The target was the sulfate transporter/antisigma-factor antagonist STAS from Hirschia.

Target sequence: MVEELATPQLEKIIQLESRLTGRAVDSLHLFLLEKSGTDDPILIDASEVTLIDTTAIQVLLSAEKECISREKQFQNNNMSSDFIGAMTTLGLANVVDRWRDGNV

Starting nanobody, numbered sequentially along the chain: QVQLQESGGGLVQAGGSLRLSCAASGNNYISPYYGWYRQAPGKEREFVAAIIWLVDTEYADSVKGRFTISRDNAKNTVYLQMNSLKPEDTAVYYCASNEGRYWGQGTQVTVSS

The predicted pose of the binder on its target:
């Protein structure tokens, strides 16, 4: 077991806003790019999302891919039913399953 | 439950500058929205500025070009840089999380002529 029992800094959880369309997606994208330049994990709470478009989903998928390539943690394990529905409609149920199972 | 605490208010002469801070605590979430509002004696609370994530900002016309909102997500802190202050900027300034769900107690800014 690695010696990782030091008093941890609390990992920050990124709470997505309810409507992820249009300019809101551009703002989220820039924020996630900034976070990707750090060593911090990307931990997402999508429980408040009521509307999400394909661009926002692509932004989240890109953030996951970047985290994997840099061996950083990516989590999106608290998704609203509307979020899951949108992903499923787009044929991304396997991604929903991966995110649901990949808890922090 | 988010707790918001403003600081940085005070007395300043017209033309001067102040920087307000708003520290958010109580949970480990990064909220998408923060705003600054102000209330002068005998007037209704009015919108001053808002920031969504890092760069998506909005300002009231009366402060545009003079005030700048920013945030430091690592410190979970929101700032309002106030330049070229005028006596009419005198008010209690409030920090709010998006949609007015949580409010700070306010910090007094007084601009003397």
């Amino acid at each position: 077991m690695v010696e990782e029992l030091a008093t941890p800094q609390l990992e920050k959880i990124i709470q997505l806003e309810s409507r992820l369309t249009g300019r809101a997606v551009d703002s989220l994208h820039l924020f996630l790019l900034e976070k990707s330049g750090t060593d911090d994990p990307i931990l997402i709470d999508a429980s408040e999302v009521t509307l999400i478009d394909t661009t926002a989903i692509q932004v989240l998928l890109s953030a996951e891919k970047e985290c994997i390539s840099r061996e950083k943690q990516f989590q999106n394990n608290n998704m609203s039913s509307d979020f899951i529905g949108a992903m499923t409609t787009l044929g991304l149920a396997n991604v929903v399953d991966r995110w649901r199972d990949g808890n922090v | 439950q988010v707790q918001l605490q403003e600081s940085g208010g005070g007395l300043v002469q017209a033309g001067g500058s102040l920087r307000l801070s708003c520290a958010a605590s109580g949970n480990n979430y990064i909220s998408p929205y923060y705003g600054w509002y102000r209330q002068a004696p005998g007037k209704e609370r009015e919108f001053v500025a808002a920031i969504i994530w890092l760069v998506d900002t909005e300002y009231a016309d009366s402060v545009k070009g003079r005030f700048t909102i920013s945030r430091d997500n690592a410190k979970n802190t929101v700032y309002l840089q106030m330049n070229s202050l005028k006596p009419e900027d005198t008010a209690v300034y409030y920090c709010a999380s998006n949609e007015g769900r949580y409010w700070g107690q306010g910090t007094q800014v007084t601009v003397s002529s």

All structures and binding outcomes here came from computation, and none was measured.

The first mutant was N28T/W53Y/V55G. In the binder's CDR1, N28 had touched target L10 and hydrogen-bonded to the E11 and I13 backbone. In CDR2, W53 had lain against target I14, S27, L28 and F31 and bonded to E17, while V55 grazed L30. The variant's predicted affinity decreased, and the starting sequence remained the working design. The mutant could not be placed reliably, so no single replacement could be blamed.

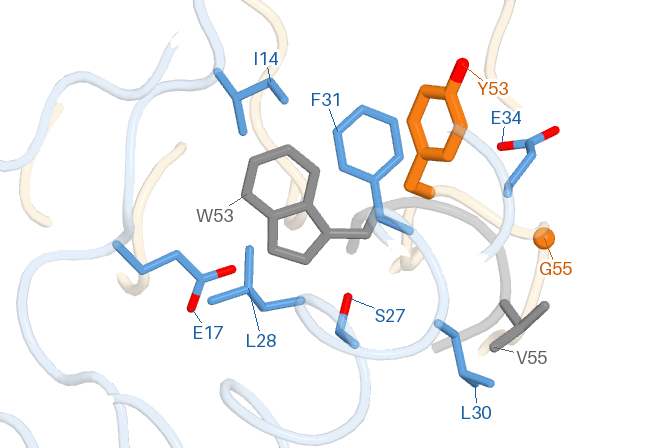
W53Y and V55G near target E17, S27, L30 and F31, with old side chains gray, new ones orange and target residues blue. Throughout, dashed lines are the polar contacts of just the one model drawn; the description keeps to bonds found in a majority of the models.

Next came S31P/W53F/G100D. Binder S31 had only brushed target Q15, W53 held its original contacts, and G100 in CDR3 had no consistent partner. Following these replacements, predicted binding was enhanced, and this became the working design. F53 gave up the hydrogen bond but nestled among target L16, E17, L20, S27, L28 and F31, and binder I52 gained contacts with E17 and S27. P31 and D100 added no contacts of their own. The smaller ring may have seated CDR2 better, though its effect was not isolated.

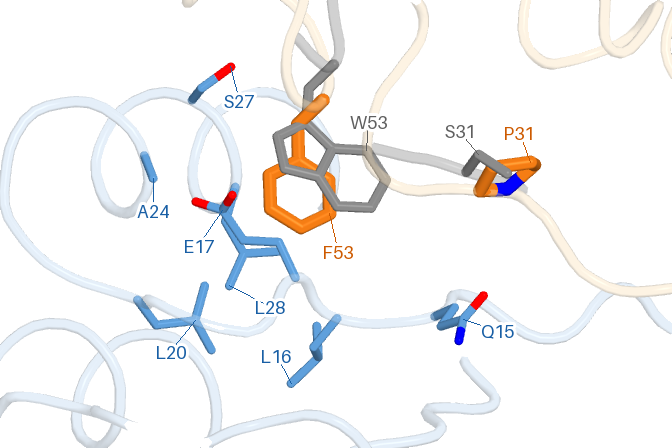
W53F and S31P beside target Q15, L16, E17, L20, S27 and L28.

I52D changed a CDR2 residue that rested against target E17 and bonded through its backbone to S27. With I52D installed, the nanobody was predicted to be an inferior binder. D52 still bonded to S27 but put a negative charge beside E17, and binder F53 lost touch with L16 and L20. Repulsion between the carboxylates probably unsettled the loop.

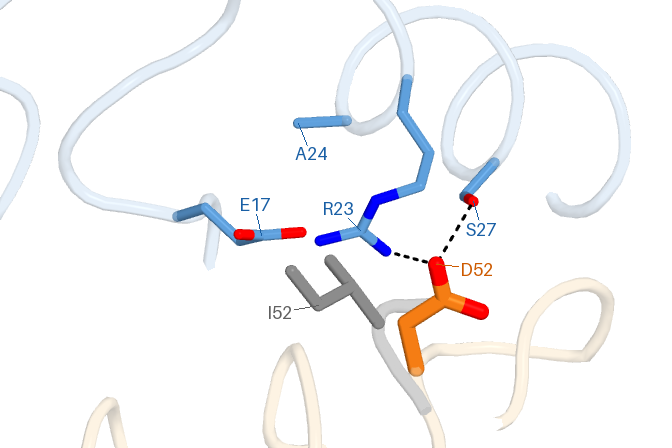
I52D with target E17, R23, A24 and S27.

Y29S replaced a CDR1 tyrosine that lay against target I13 and D45 and hydrogen-bonded to the latter. This mutant was a far weaker predicted hit than the working design, with no dependable bound structure. Serine kept a hydroxyl, but presumably lacked both the reach to D45 and the surface to cover I13.

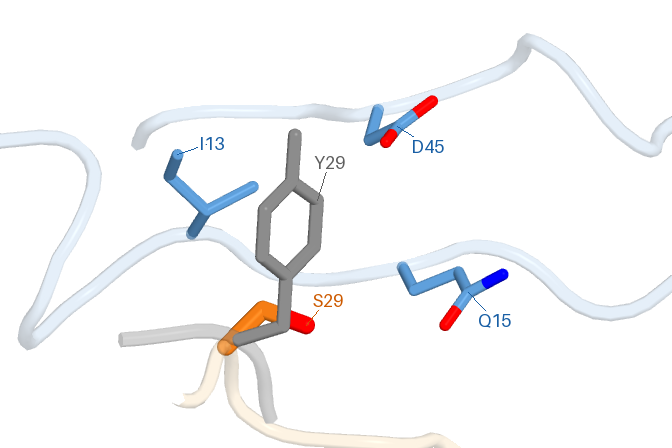
Y29S with target I13, Q15 and D45.

P32F altered the CDR1 proline that sat against target Q15, L16 and E17. Once it was introduced, the binder was expected to hold the target much more loosely. No trustworthy arrangement emerged. A bulky ring may not have fitted so close to the target's loop, and losing proline may also have loosened CDR1.

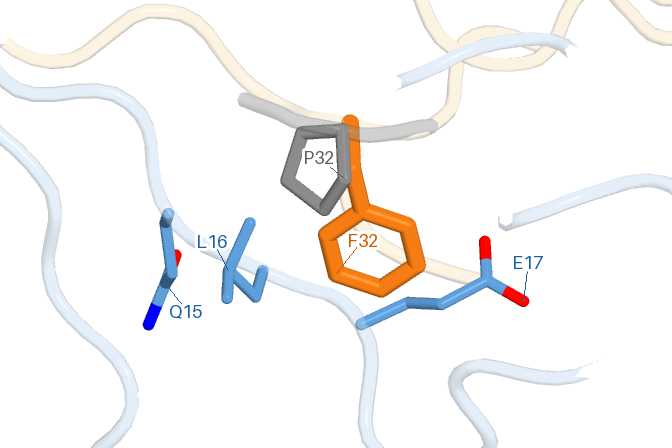
P32F with target Q15, L16 and E17.

E99D shortened a CDR3 side chain that hydrogen-bonded to target S18 and lay near the like-charged E17. The replacement was expected to raise affinity and was carried into the working design. D99 lost the S18 bond and sat near both E17 and E48 of the target, so the contacts did not explain the gain.

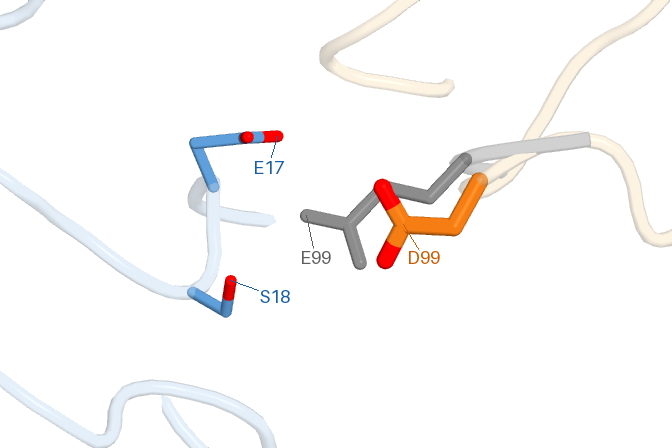
E99D with target E17 and S18.

In I30L/F53A/D56Q, binder I30 had touched target K12 and I14 while pairing its backbone with I13 and Q15. F53 had occupied the hydrophobic patch around target L28 and F31, and D56 had formed a salt bridge with R23 and bonds to A24 and S27. The variant's computed affinity fell sharply, and its position on the target was uncertain. Removing a ring and a charge together plausibly cost CDR2 its anchors, although I30L may have contributed.

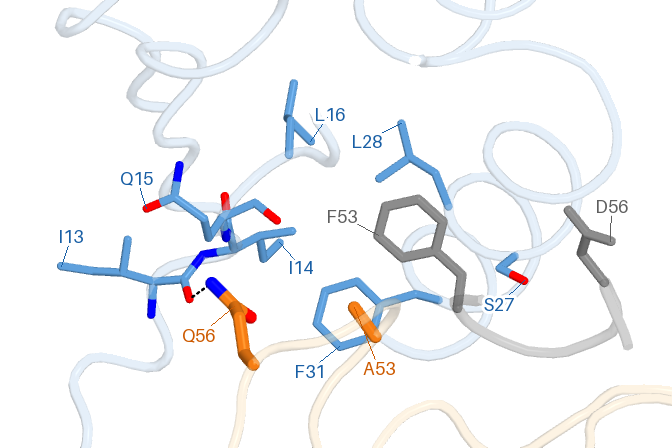
F53A and D56Q with target I14, L16, S27, L28 and F31.

L54R changed a CDR2 leucine that leaned on target L30, F31 and E34 and bonded through its backbone to S27. Following L54R, predicted binding was greatly reduced, and no convincing complex formed. Arginine might have paired with E34, but this largely nonpolar face of the helix apparently suited leucine better than a long, charged chain.

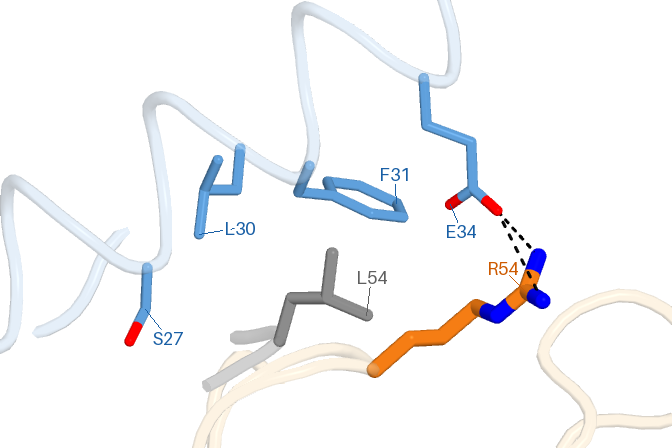
L54R with target S27, L30, F31 and E34.

F53Y/L54A/N98R changed the binder's ring near target L28 and F31, the adjacent leucine on the helix, and a CDR3 asparagine bonded to target Q15. With these installed, the model indicated an inferior binder. Y53 gained a hydrogen bond to the Q15 backbone but lacked phenylalanine's packing with L16, E17 and L20. Neither A54 nor R98 kept a lasting contact. Losing the leucine's grip was a likely cost, though the three effects could not be separated.

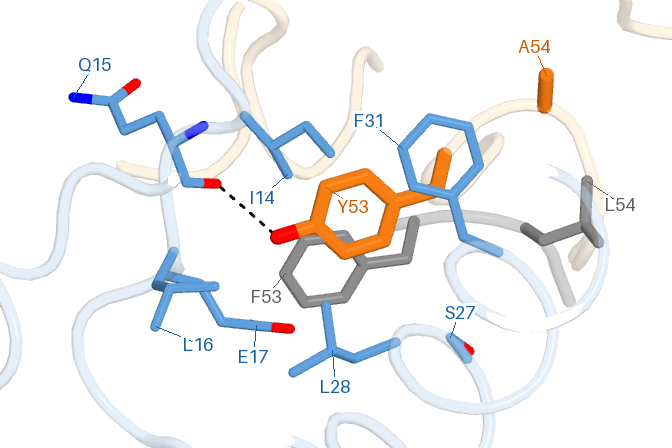
F53Y and L54A with target Q15, E17, S27, L28 and F31.

V55L enlarged a CDR2 residue that touched target S27 and L30 and bonded through its backbone to S27. The mutant was a much weaker computed hit than the working design. L55 kept the bond and the L30 contact but no longer packed against S27. Binder F53 also lost E17 and L20, and D56 lost its bond to A24, suggesting that the longer side chain displaced the loop.

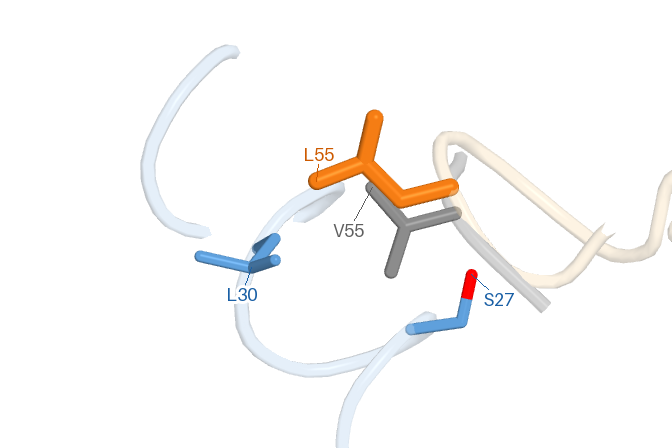
V55L with target S27 and L30.

F53D/D56V/N98F replaced the binder's ring in the hydrophobic patch, its salt-bridge partner for target R23, and the asparagine bonded to target Q15. Once these were made, the binder was predicted to attach far more loosely, with no reliable placement. A carboxylate among nonpolar residues and near E17 was probably costly, and valine could not balance the charge of R23.

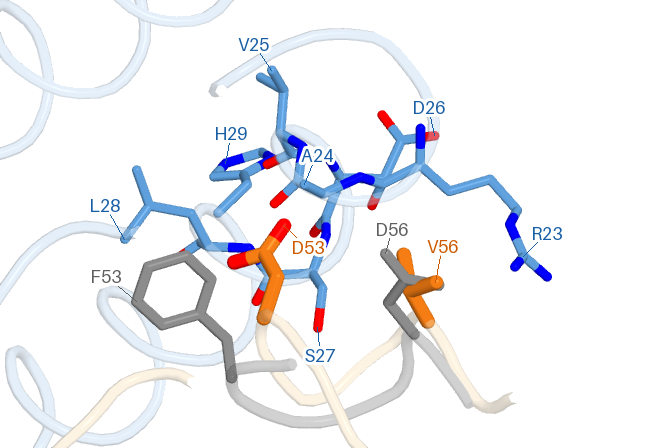
F53D and D56V overlaid on the working design's pose, with target R23, A24, S27 and L28.

In N27Y/N28R/R101H, binder N27 had grazed target K12, N28 had bonded to the E11 and I13 backbone, and R101 in CDR3 had formed a salt bridge with target E48. The combination was expected to lower affinity substantially. Without a credible complex the cause stayed open, but disturbed backbone pairing and a lost salt bridge were both candidates.

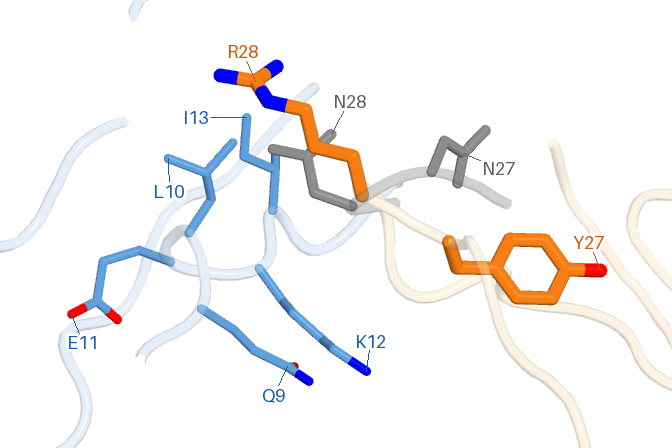
N28R and N27Y with target L10, E11, K12 and I13.

F53Y/V55T/N98G revisited the binder's ring near target L28 and F31, the valine on S27 and L30, and the asparagine bonded to Q15. The variant's predicted affinity increased, and it became the working design. Y53 bonded to the target backbone at Q15 and E17 while retaining all of phenylalanine's packing partners except L20. T55, similar in shape to valine, kept L30 and added a side-chain bond to S27, whereas G98 had no regular contact. Adding hydroxyls with little change in shape probably helped. Tyrosine had also appeared in two mutants that fared worse, so its value seemed to depend on its neighbors.

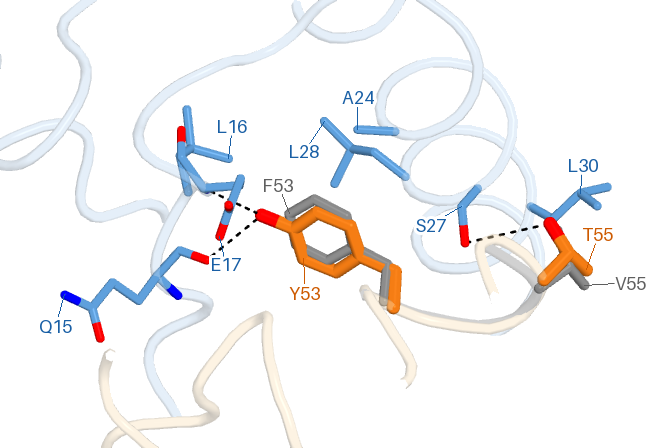
F53Y and V55T with target Q15, L16, E17, S27, L28 and L30.

In N27K/Y33I/Y53L, binder N27 and Y33 had only skimmed target K12 and E17, respectively, while Y53 supplied both packing and backbone bonds. Following these replacements, modelled binding was severely reduced, and no clear docking mode remained. Leucine lacked the flat ring and hydroxyl, making Y53L the likeliest cause, though a lysine near target K12 may also have hurt.

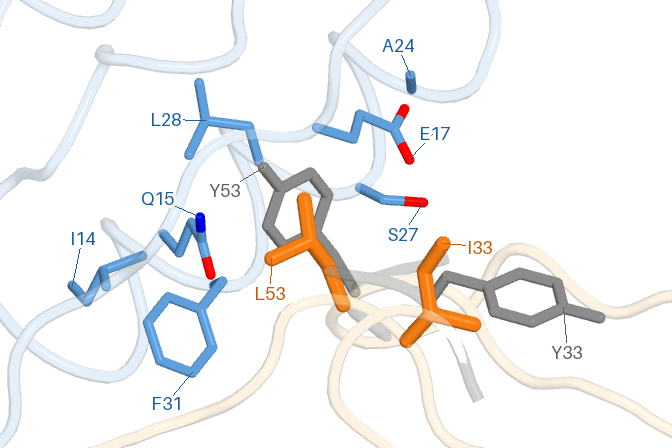
Y53L and Y33I with target Q15, E17, S27, L28 and F31.

Y29L/Y53I/D56F changed the binder's tyrosine on target I13 and D45, its tyrosine between the target's loop and helix, and its aspartate at R23 and A24. With all three installed, the nanobody was computed to be a far inferior binder and could not be positioned with confidence. Generic hydrophobic side chains apparently could not stand in for two rings and a salt bridge.

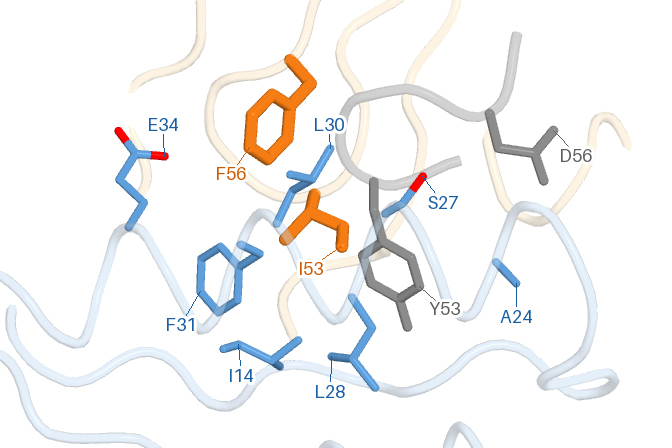
Y53I and D56F with target I14, A24, S27, L28 and F31.

In I30E/P31S/Y53F, binder I30 had lain on target K12 and I14, P31 had brushed Q15, and Y53 had bonded to the Q15 and E17 backbone. This mutant was a far weaker predicted hit than the working design, and its bound structure was unresolved. Both S31 and F53 had occurred in earlier working designs, so suspicion fell on placing glutamate against the nonpolar I14, despite the nearby K12.

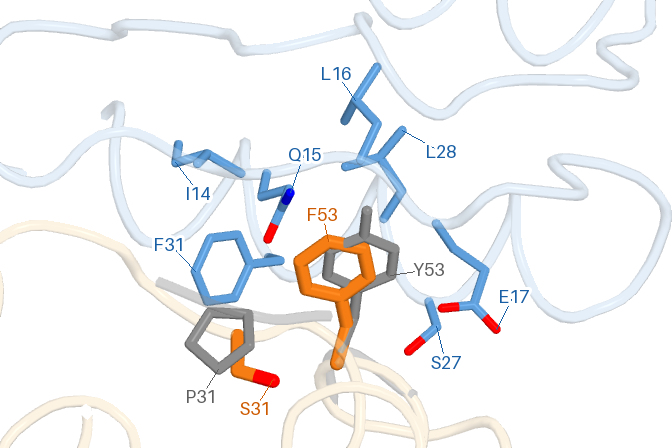
Y53F and P31S with target Q15, L16, E17, L28 and F31.

I30F/P32E/T57L changed the binder's isoleucine on target K12 and I14, its proline on Q15 and E17, and a CDR2 threonine whose backbone bonded to R23. Once these were introduced, the binder was expected to engage the target much more loosely. No well-defined complex resulted. The larger ring may have crowded the backbone pairing, and E32 may have been repelled by target E17.

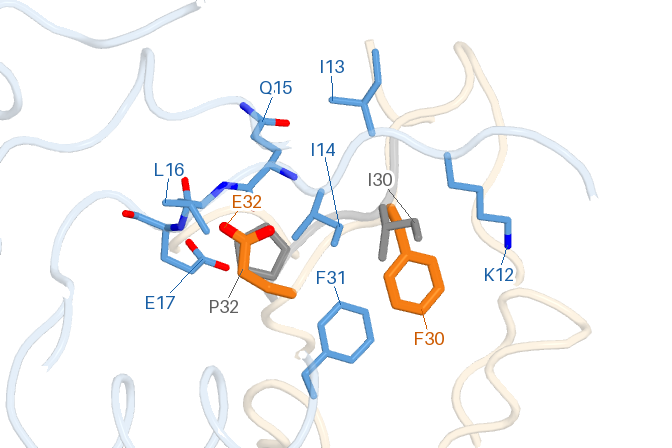
I30F and P32E with target K12, I14, Q15 and E17.

The best design carried S31P/W53Y/V55T/N98G/E99D/G100D. It was predicted to bind far better than the starting nanobody, with a confidently modelled interface.

Its sequence: QVQLQESGGGLVQAGGSLRLSCAASGNNYIPPYYGWYRQAPGKEREFVAAIIYLTDTEYADSVKGRFTISRDNAKNTVYLQMNSLKPEDTAVYYCASGDDRYWGQGTQVTVSS

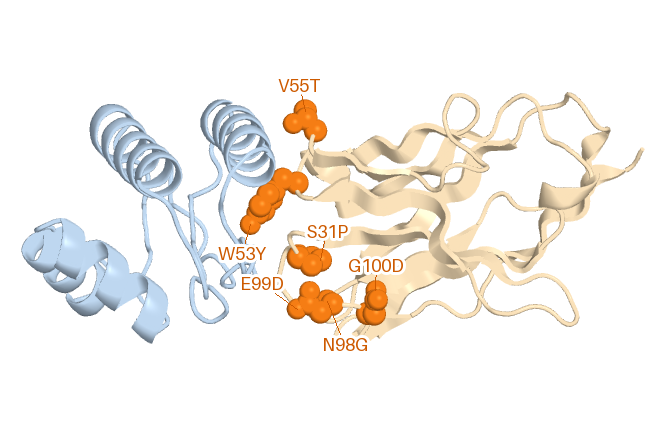
The whole final complex, with the target pale blue, the binder pale orange and side chains that differ from the start shown as orange spheres.

The predictions favored a binder that paired CDR1 with the target's E11 to Q15 backbone and set CDR2 against the helix from R23 to E34. In CDR1, that meant keeping N28 and I30 for the pairing, a large ring at 29 over target I13 and D45, and a compact proline at 32. In CDR2, they favored an uncharged, nonpolar residue at 52, an aromatic at 53, leucine at 54, a small branched residue at 55 and aspartate at 56 facing target R23. The best combination used Y53 and T55, whose hydroxyls found the target's backbone and S27. Framework N73 also touched target F31 and bonded to E34, but was never varied.

The clearest things to avoid, each tested alone, were serine at binder position 29, a bulky ring at 32, an acid at 52, arginine at 54 and leucine at 55. Losing the ring at 53 or the acid at 56, or replacing I30, always accompanied large predicted losses, though only in combined mutants. CDR3 made little direct contact, and the preference for aspartate at 99 remained unexplained.